A tryptophan sits midway along a strand of isopentenyldiphosphate isomerase, with other aromatic residues on either side and a helix nearby. This patch is the target for a 68-residue minibinder. Every structure and binding outcome here comes from computation, not measurement.

Target: MELFDIYDDDRNRTGRTAERNQKLKDGEYQLIVHVNIMNTQNQLLIQQRQPHKQDFPGYWDISVGGGVRAGETSRDAAEREVFEELGLAIDLAETVPYFWIHFPNGFADEYIVHQDLELDMLNLQQTEVQNVKWASYDEVMSMLTEGTFFPYHQSMLELIFSFSEIGEKT

Starting binder: MKKFDRDKLIKLIANAAKILMRKMGSEDPKVELDEKEVDGVPYIVVSAIDDDGKRYEFGISLDDDNIL

Predicted starting complex, target first:
């Protein structure tokens, strides 16, 4: 049985746990992580959800995401999810989230990992991930408009791509 | 040396505020800006409280290693 720590409004562990998809009460929070893998051409690694998924079957999504299990840190979960879904080992020991979102019942830590990858060398978790590809900002926005990308708020995607552009001047 | 574009940061903060306003379902929420340190890293924090008293926050890292 997979358990997740319940956090309070200040992001302290309460000592209680919840099961996956358990409805949380007001003032209870779960922590999730998103890992956004960007290459040197300012493209986001996107994954395609399997067609049998209950939520958003066949939609494209960011590189990796998942819940932070009981006893894990945000970094632990981010590393684990990338390895599970893509077969890729990353080291986030010196990394903090580029941004986070605090909303009712949840905290989401947003990591950005800058790495060029040979996509055919990845080991995709076939039960969850159908395909991967590199996508530019314009490609992702087109998918969002067409309703084929997980419906994140546009400004979240803008943040991800904007952080990747910061080291380049025009 | 890597530097964060200040004009781009202001735009990102404005977009974070828009995200919060839409999630809250309010056309005129009271949005606040602050600074907060998490694990020794400074963040700019955009926050708001909806009509039911529920808190929303958006933190943007100012760590040179993450921002650069």
């Amino acid at each position: 049985m997979e358990l997740f720590d319940i956090y309070d409004d200040d992001r302290n562990r309460t000592g209680r746990t919840a099961e996956r998809n358990q409805k949380l009460k007001d003032g209870e929070y779960q922590l999730i992580v998103h890992v956004n893998i960007m290459n040197t051409q300012n493209q986001l690694l996107i994954q395609q959800r399997q067609p049998h998924k209950q939520d958003f079957p066949g939609y494209w999504d960011i590189s990796v995401g998942g819940g932070v299990r009981a006893g894990e840190t945000s970094r632990d979960a981010a590393e684990r999810e990338v390895f599970e879904e893509l077969g890729l080992a990353i080291d986030l020991a010196e990394t903090v989230p580029y941004f986070w979102i605090h909303f009712p019942n949840g905290f989401a830590d947003e990591y950005i990992v800058h790495q060029d990858l040979e996509l055919d060398m990845l080991n995709l978790q076939q039960t969850e991930v159908q395909n991967v590809k590199w996508a530019s900002y314009d490609e992702v926005m087109s998918m969002l408009t067409e309703g084929t990308f997980f419906p994140y708020h546009q400004s979240m995607l803008e943040l991800i791509f904007s952080f990747s552009e910061i080291g380049e001047k025009t | 040396m890597k530097k964060f574009d200040r004009d781009k940061l202001i735009k990102l903060i404005a977009n974070a505020a828009k995200i919060l306003m839409r999630k809250m379902g309010s056309e005129d929420p009271k949005v606040e800006l602050d600074e907060k340190e998490v694990d020794g890293v400074p963040y700019i924090v955009v926050s708001a409280i909806d009509d039911d008293g529920k808190r929303y926050e958006f933190g943007i890292s100012l760590d040179d290693d993450n921002i650069l």

The binder's third strand pairs with the target backbone at Y98, H102 and that tryptophan, W100, while its helix rests against the target's helix. Each mutant is built on, and compared with, the best binder so far: the working design. Residues numbered above 68 are the target's, and lower numbers are the binder's unless stated otherwise.

## Mutant 1: V41->L/I67->V

V41 rests on target V96, and I67 grazes F163. True or false: these swaps weaken predicted binding.

Result: False; it is about the same, and the starting binder stays. L41 still meets V96 and V67 settles against F163, suggesting that both spots accept a similar hydrophobic side chain.

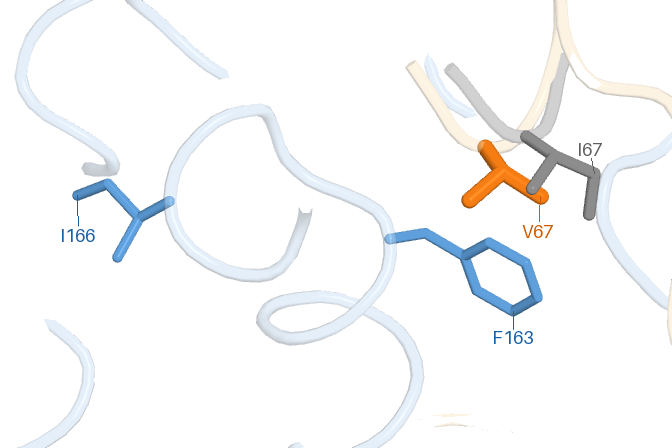
I67->V beside target F163 and I166, with the old side chain gray, the new one orange and target residues blue. The close-ups each come from a single predicted structure, whose polar contacts are dashed; a bond that most other predictions lack is treated as absent in the text.

## Mutant 2: K3->D/N66->Y/I67->P

K3 has no lasting contact, I67 grazes F163, and N66 lies on Y98 while hydrogen-bonding to the V96 backbone. Do these loop swaps leave predicted affinity intact?

Result: Yes, but without a gain, so they are dropped. The hydrogen bond disappears, and Y66 and P67 only brush the target, so that bond looks dispensable here.

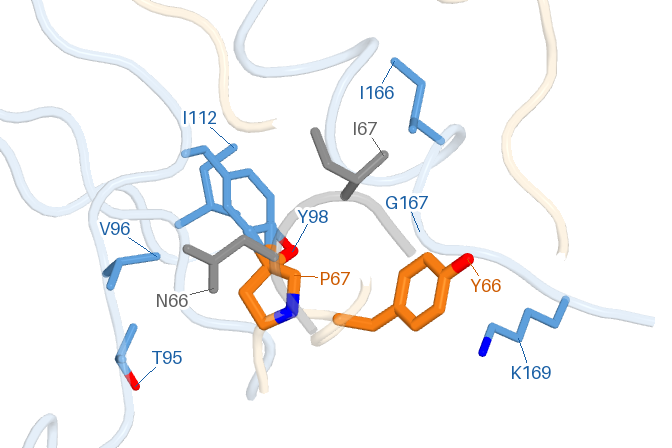
N66->Y/I67->P near target V96, Y98 and I166.

## Mutant 3: N15->L

N15, on the binder's helix, just reaches target E158. Would a colleague be justified in expecting poorer binding with leucine?

Result: No, predicted binding is far stronger, and this becomes the working design. L15 nestles against S155, E158 and L159, while nearby K11 gains a salt bridge to E158 and a hydrogen bond to S162. Leucine probably fills a gap between the helices that polar asparagine suits poorly.

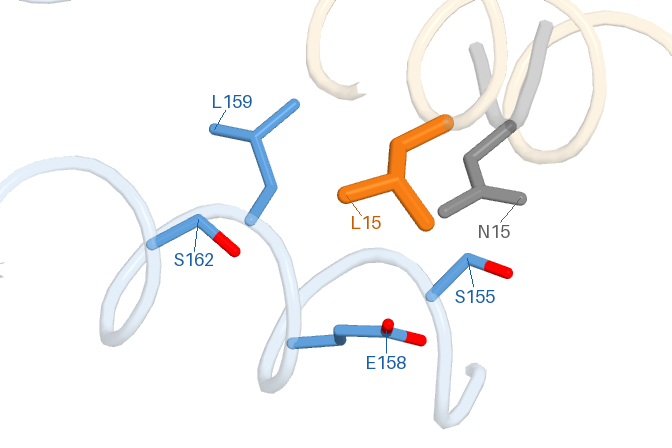
N15->L among target S155, E158, L159 and S162.

## Mutant 4: E57->N/N66->F

E57 lies against W100 and H102 and pairs with the H102 backbone. N66 now hydrogen-bonds to Y98. Is this mutant a weaker or stronger partner?

Result: Far weaker, by prediction, and it is discarded. N57 keeps the strand contacts, but F66 loses the Y98 hydrogen bond, K8 leaves F163, and K11 loses a salt bridge to E165. Either swap could be responsible.

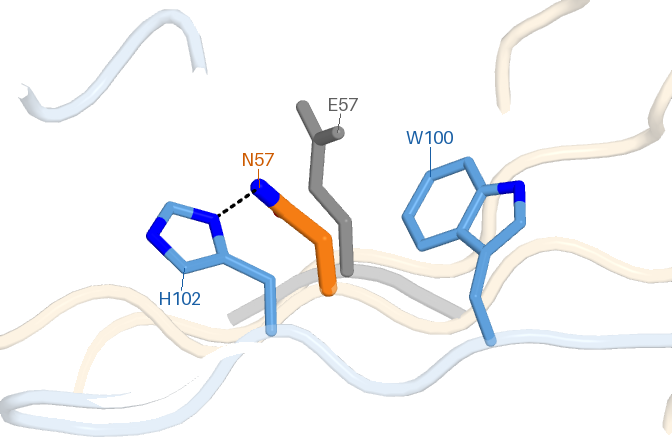
E57->N beside target W100 and H102.

## Mutant 5: K54->R/Y56->H/N66->D

K54 forms a salt bridge with target D26, Y56 covers F103 and P104, and N66 bonds to Y98. True or false: this mutant binds less well in the model.

Result: True, and by a wide margin, so it is dropped. The salt bridge, position 56's contact with F103 and the Y98 hydrogen bond all vanish. Several losses may be adding up.

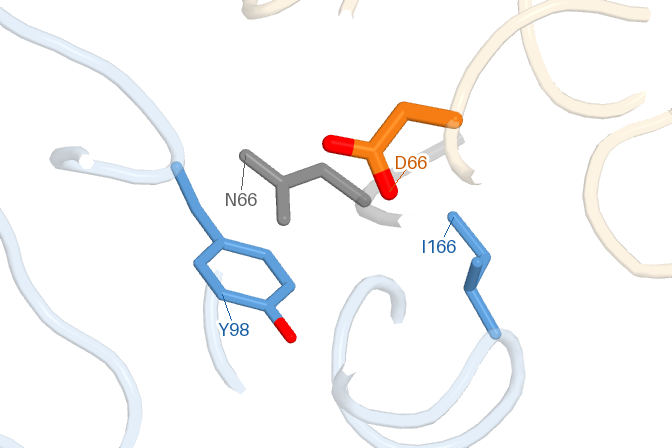
N66->D near target Y98 and I166, with the old binder laid onto the new pose.

## Mutant 6: D7->N/I60->S

D7 has no regular partner, while I60, on the pairing strand, presses against F163. Does predicted affinity survive?

Result: No, it falls sharply, and the working design stands. The mutant cannot be placed reliably, so its contacts are unknown. Putting a small polar serine against an aromatic ring is a plausible cause, though that swap is not tested alone.

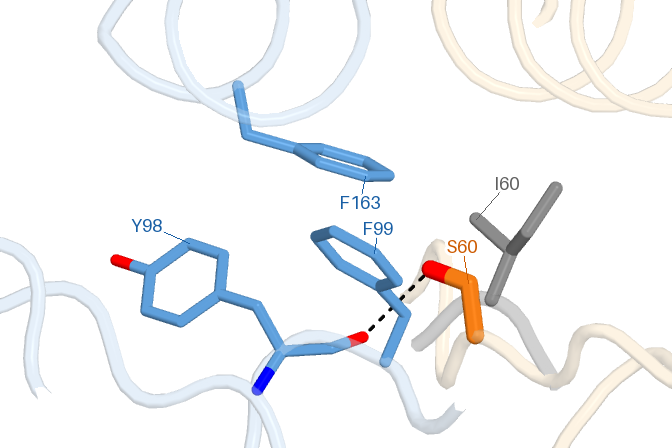
I60->S with target Y98, F99 and F163.

## Mutant 7: D5->S/D7->G

D5 skims target K169, and D7 holds nothing steadily. A colleague expects weaker binding without these charges. Do you agree?

Result: Predicted binding is comparable, and the swaps are left behind. Neither new residue engages the target, which suggests that these positions are peripheral.

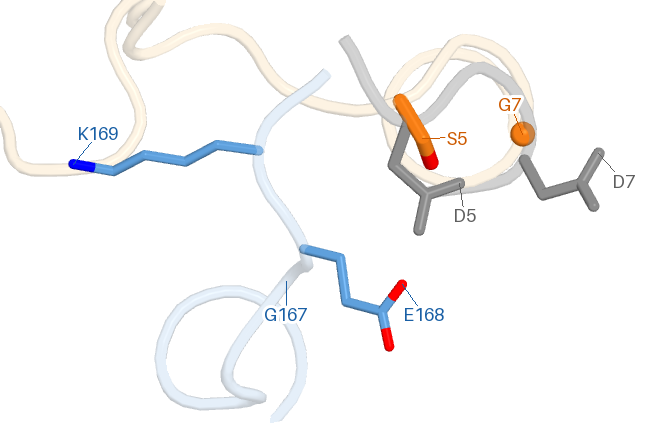
D5->S/D7->G near target G167, E168 and K169.

## Mutant 8: V45->A

V45, on the binder's second strand, leans on W100. Does alanine make a weaker or stronger partner?

Result: Weaker, the model says, so valine stays. A45 hardly reaches the tryptophan, and K11 loses its hold on E158 and S162. A lone methyl group is probably too small to cover the broad indole ring.

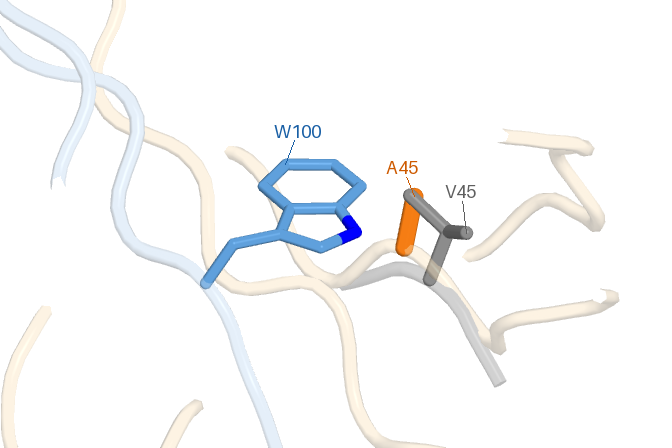
V45->A beside target W100.

## Mutant 9: E57->N/D65->W/N66->Y

E57 contacts W100 and H102, D65 brushes Y98, and N66 hydrogen-bonds to it. True or false: these swaps reduce predicted binding.

Result: True, severely, and they are discarded. No dependable bound structure emerges to explain why. Both mutants carrying E57->N fare badly, but both also replace N66, so the cause remains open.

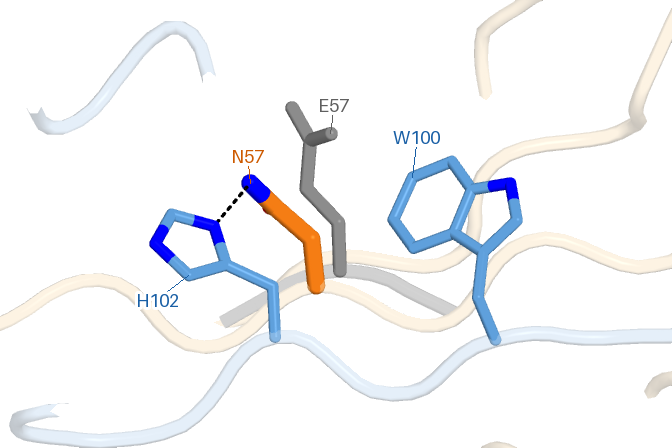
E57->N with target W100 and H102.

## Mutant 10: M1->G/F58->L

M1 has no stable contact. F58 sits among F99, I101 and L159, where the target's strand and helix meet. Is predicted affinity unchanged?

Result: No, it rises, and both swaps join the working design. L58 keeps the same partners, G1 stays unengaged, and L12 and I19 now reach L159. The smaller leucine may let the helices fit together better, although neither swap is tested separately.

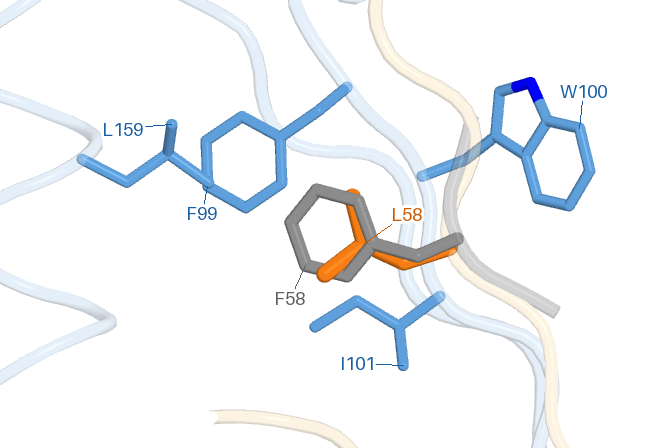
F58->L among target F99, W100, I101 and L159.

## Mutant 11: K18->Q/K23->M

K18 lightly touches H153 and S155, while K23 lies across I101 and F103. Is it true, as a colleague might suspect, that replacing them hurts binding?

Result: No, computed binding is similar, and the lysines stay. Q18 hydrogen-bonds to S155, while K54 loses its bridge to target D26. M23 keeps both contacts, hinting that lysine serves here through its hydrocarbon stem.

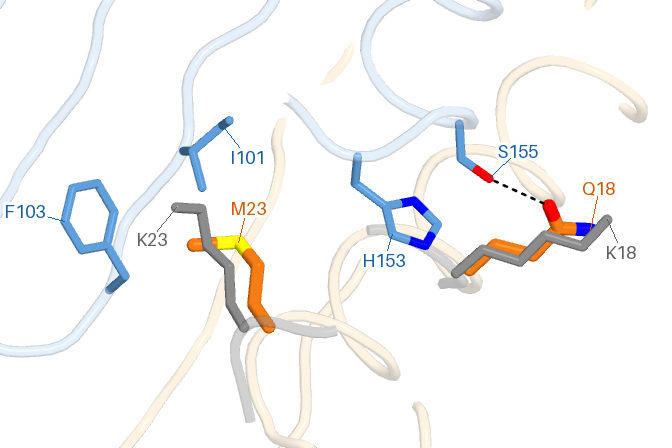
K18->Q/K23->M with target I101, F103, H153 and S155.

## Mutant 12: F4->Y/D63->A

Neither loop residue holds the target consistently in the working design. Is this mutant weaker or stronger?

Result: Apparently neither, by prediction, so it is not kept. Y4 only skims E168 and A63 finds no partner, leaving the interface much as it was.

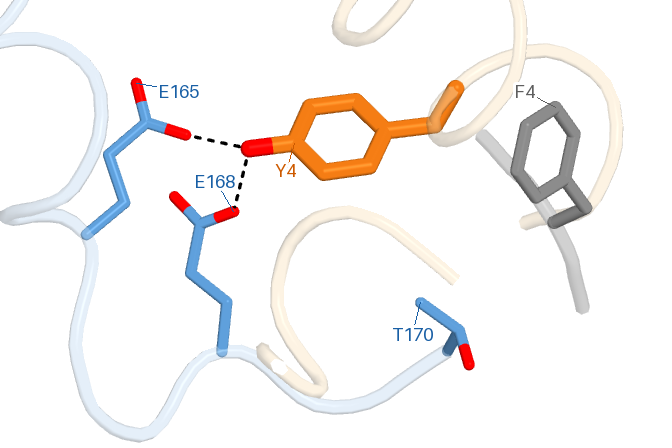
F4->Y near target E165, E168 and T170, with the old binder laid onto the new pose.

## Mutant 13: F4->Y/S61->V/I67->E

F4 is unengaged, S61 rests on Y98 and pairs with its backbone, and I67 now contacts F163. True or false: modelled binding suffers.

Result: False; it improves, and all three swaps enter the working design. Y4 takes over at F163 as E67 lets go, K8 hydrogen-bonds to the S162 backbone, and V61 preserves the Y98 contacts. Valine suits both a strand and an aromatic neighbor, which may help. F4->Y brings no gain in mutant 12, so the benefit probably involves the other swaps or the combination.

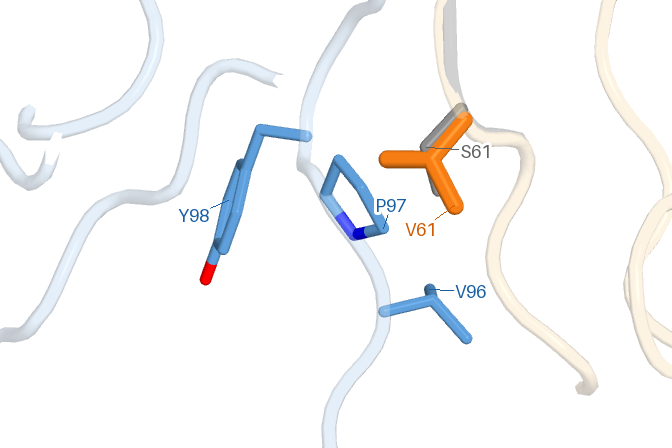
S61->V beside target V96, P97 and Y98.

## Mutant 14: L15->F/Y43->F/Y56->M

L15 fits against the target's helix, Y43 touches W100 and hydrogen-bonds to the P97 backbone, and Y56 covers F103 and P104. Does predicted affinity hold up?

Result: No, it drops, and the swaps are rejected. All three positions keep their packing partners, but F43 lacks the hydroxyl that bonds to P97. K54 also loses its bridge to target D26, and R55 its hydrogen bond to target D9. These polar losses may explain the decline, though no single swap can be blamed.

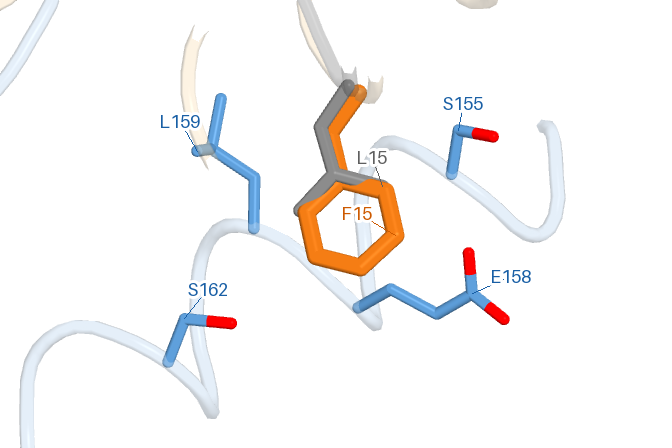
L15->F among target S155, E158, L159 and S162.

## Mutant 15: Y56->R

The ring of Y56 lies over F103 and P104. A colleague thinks arginine will bind more poorly. What is your opinion?

Result: The prediction sides with the colleague, and tyrosine stays. R56 retains P104 but loses F103, and K23 slips off I101 and F103. This nonpolar patch seems to prefer tyrosine's broad ring, consistent with the setbacks for mutants carrying histidine or methionine here.

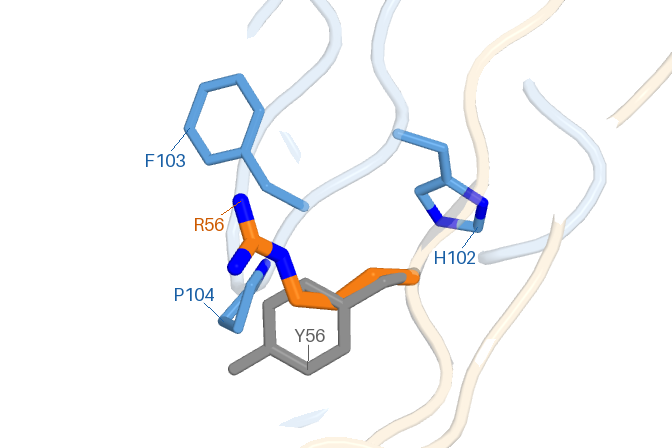
Y56->R beside target H102, F103 and P104.

## Mutant 16: D34->S

D34, on the binder's first strand, has no persistent target contact. Does serine make a weaker or stronger partner?

Result: Neither, according to the model, and the working design is unchanged. S34 is equally uninvolved, probably because the position lies outside the interface.

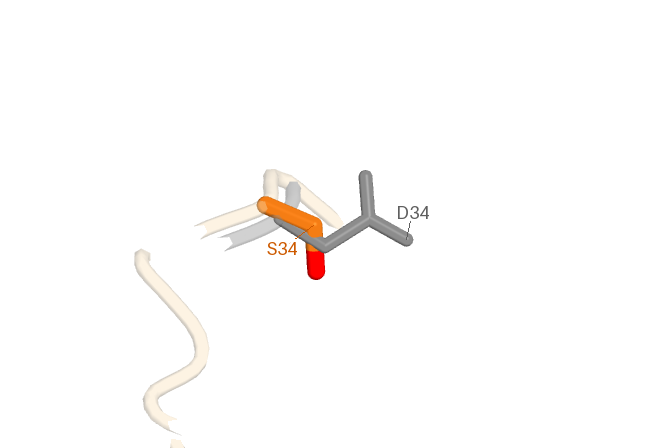
D34->S, with no target residue close enough to draw.

## What this target wants

The best design overall is mutant 13, which carries M1->G/F4->Y/N15->L/F58->L/S61->V/I67->E. Its interface is modelled with confidence, and its predicted binding is far better than the starting binder's.

Final binder: GKKYDRDKLIKLIALAAKILMRKMGSEDPKVELDEKEVDGVPYIVVSAIDDDGKRYELGIVLDDDNEL

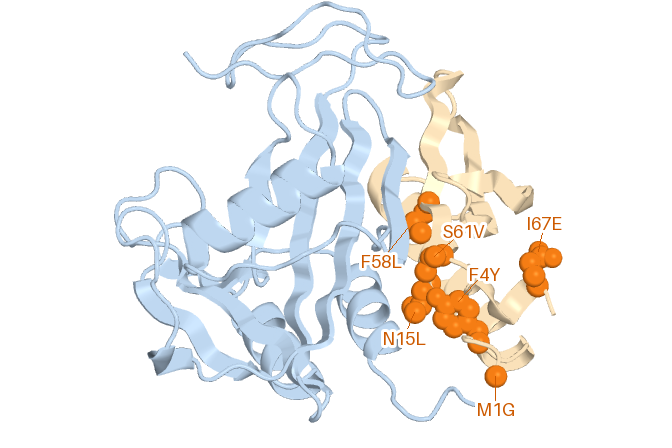
The final complex, with the target pale blue, the binder pale orange and side chains that differ from the start as orange spheres.

The predictions favor a binder strand that pairs through positions 57, 59 and 61 with target H102, W100 and Y98, surrounded by well-fitted hydrophobic side chains. The clearest gain comes from leucine at 15, against the target's helix. Single swaps also support valine at 45 against W100 and tyrosine at 56 over F103 and P104.

Combined swaps give more tentative support to leucine at 58, isoleucine at 60, valine at 61 and a hydrogen-bonding tyrosine at 43. At the rim, positively charged K54 and R55 complement target D26, D9 and D10.

The predictions argue against shrinking V45 or putting arginine at 56 and, less certainly, against serine at 60 or changing E57 and N66 together. Peripheral positions such as 3, 5 and 34 appear tolerant, but the swaps tried there offer no predicted gain.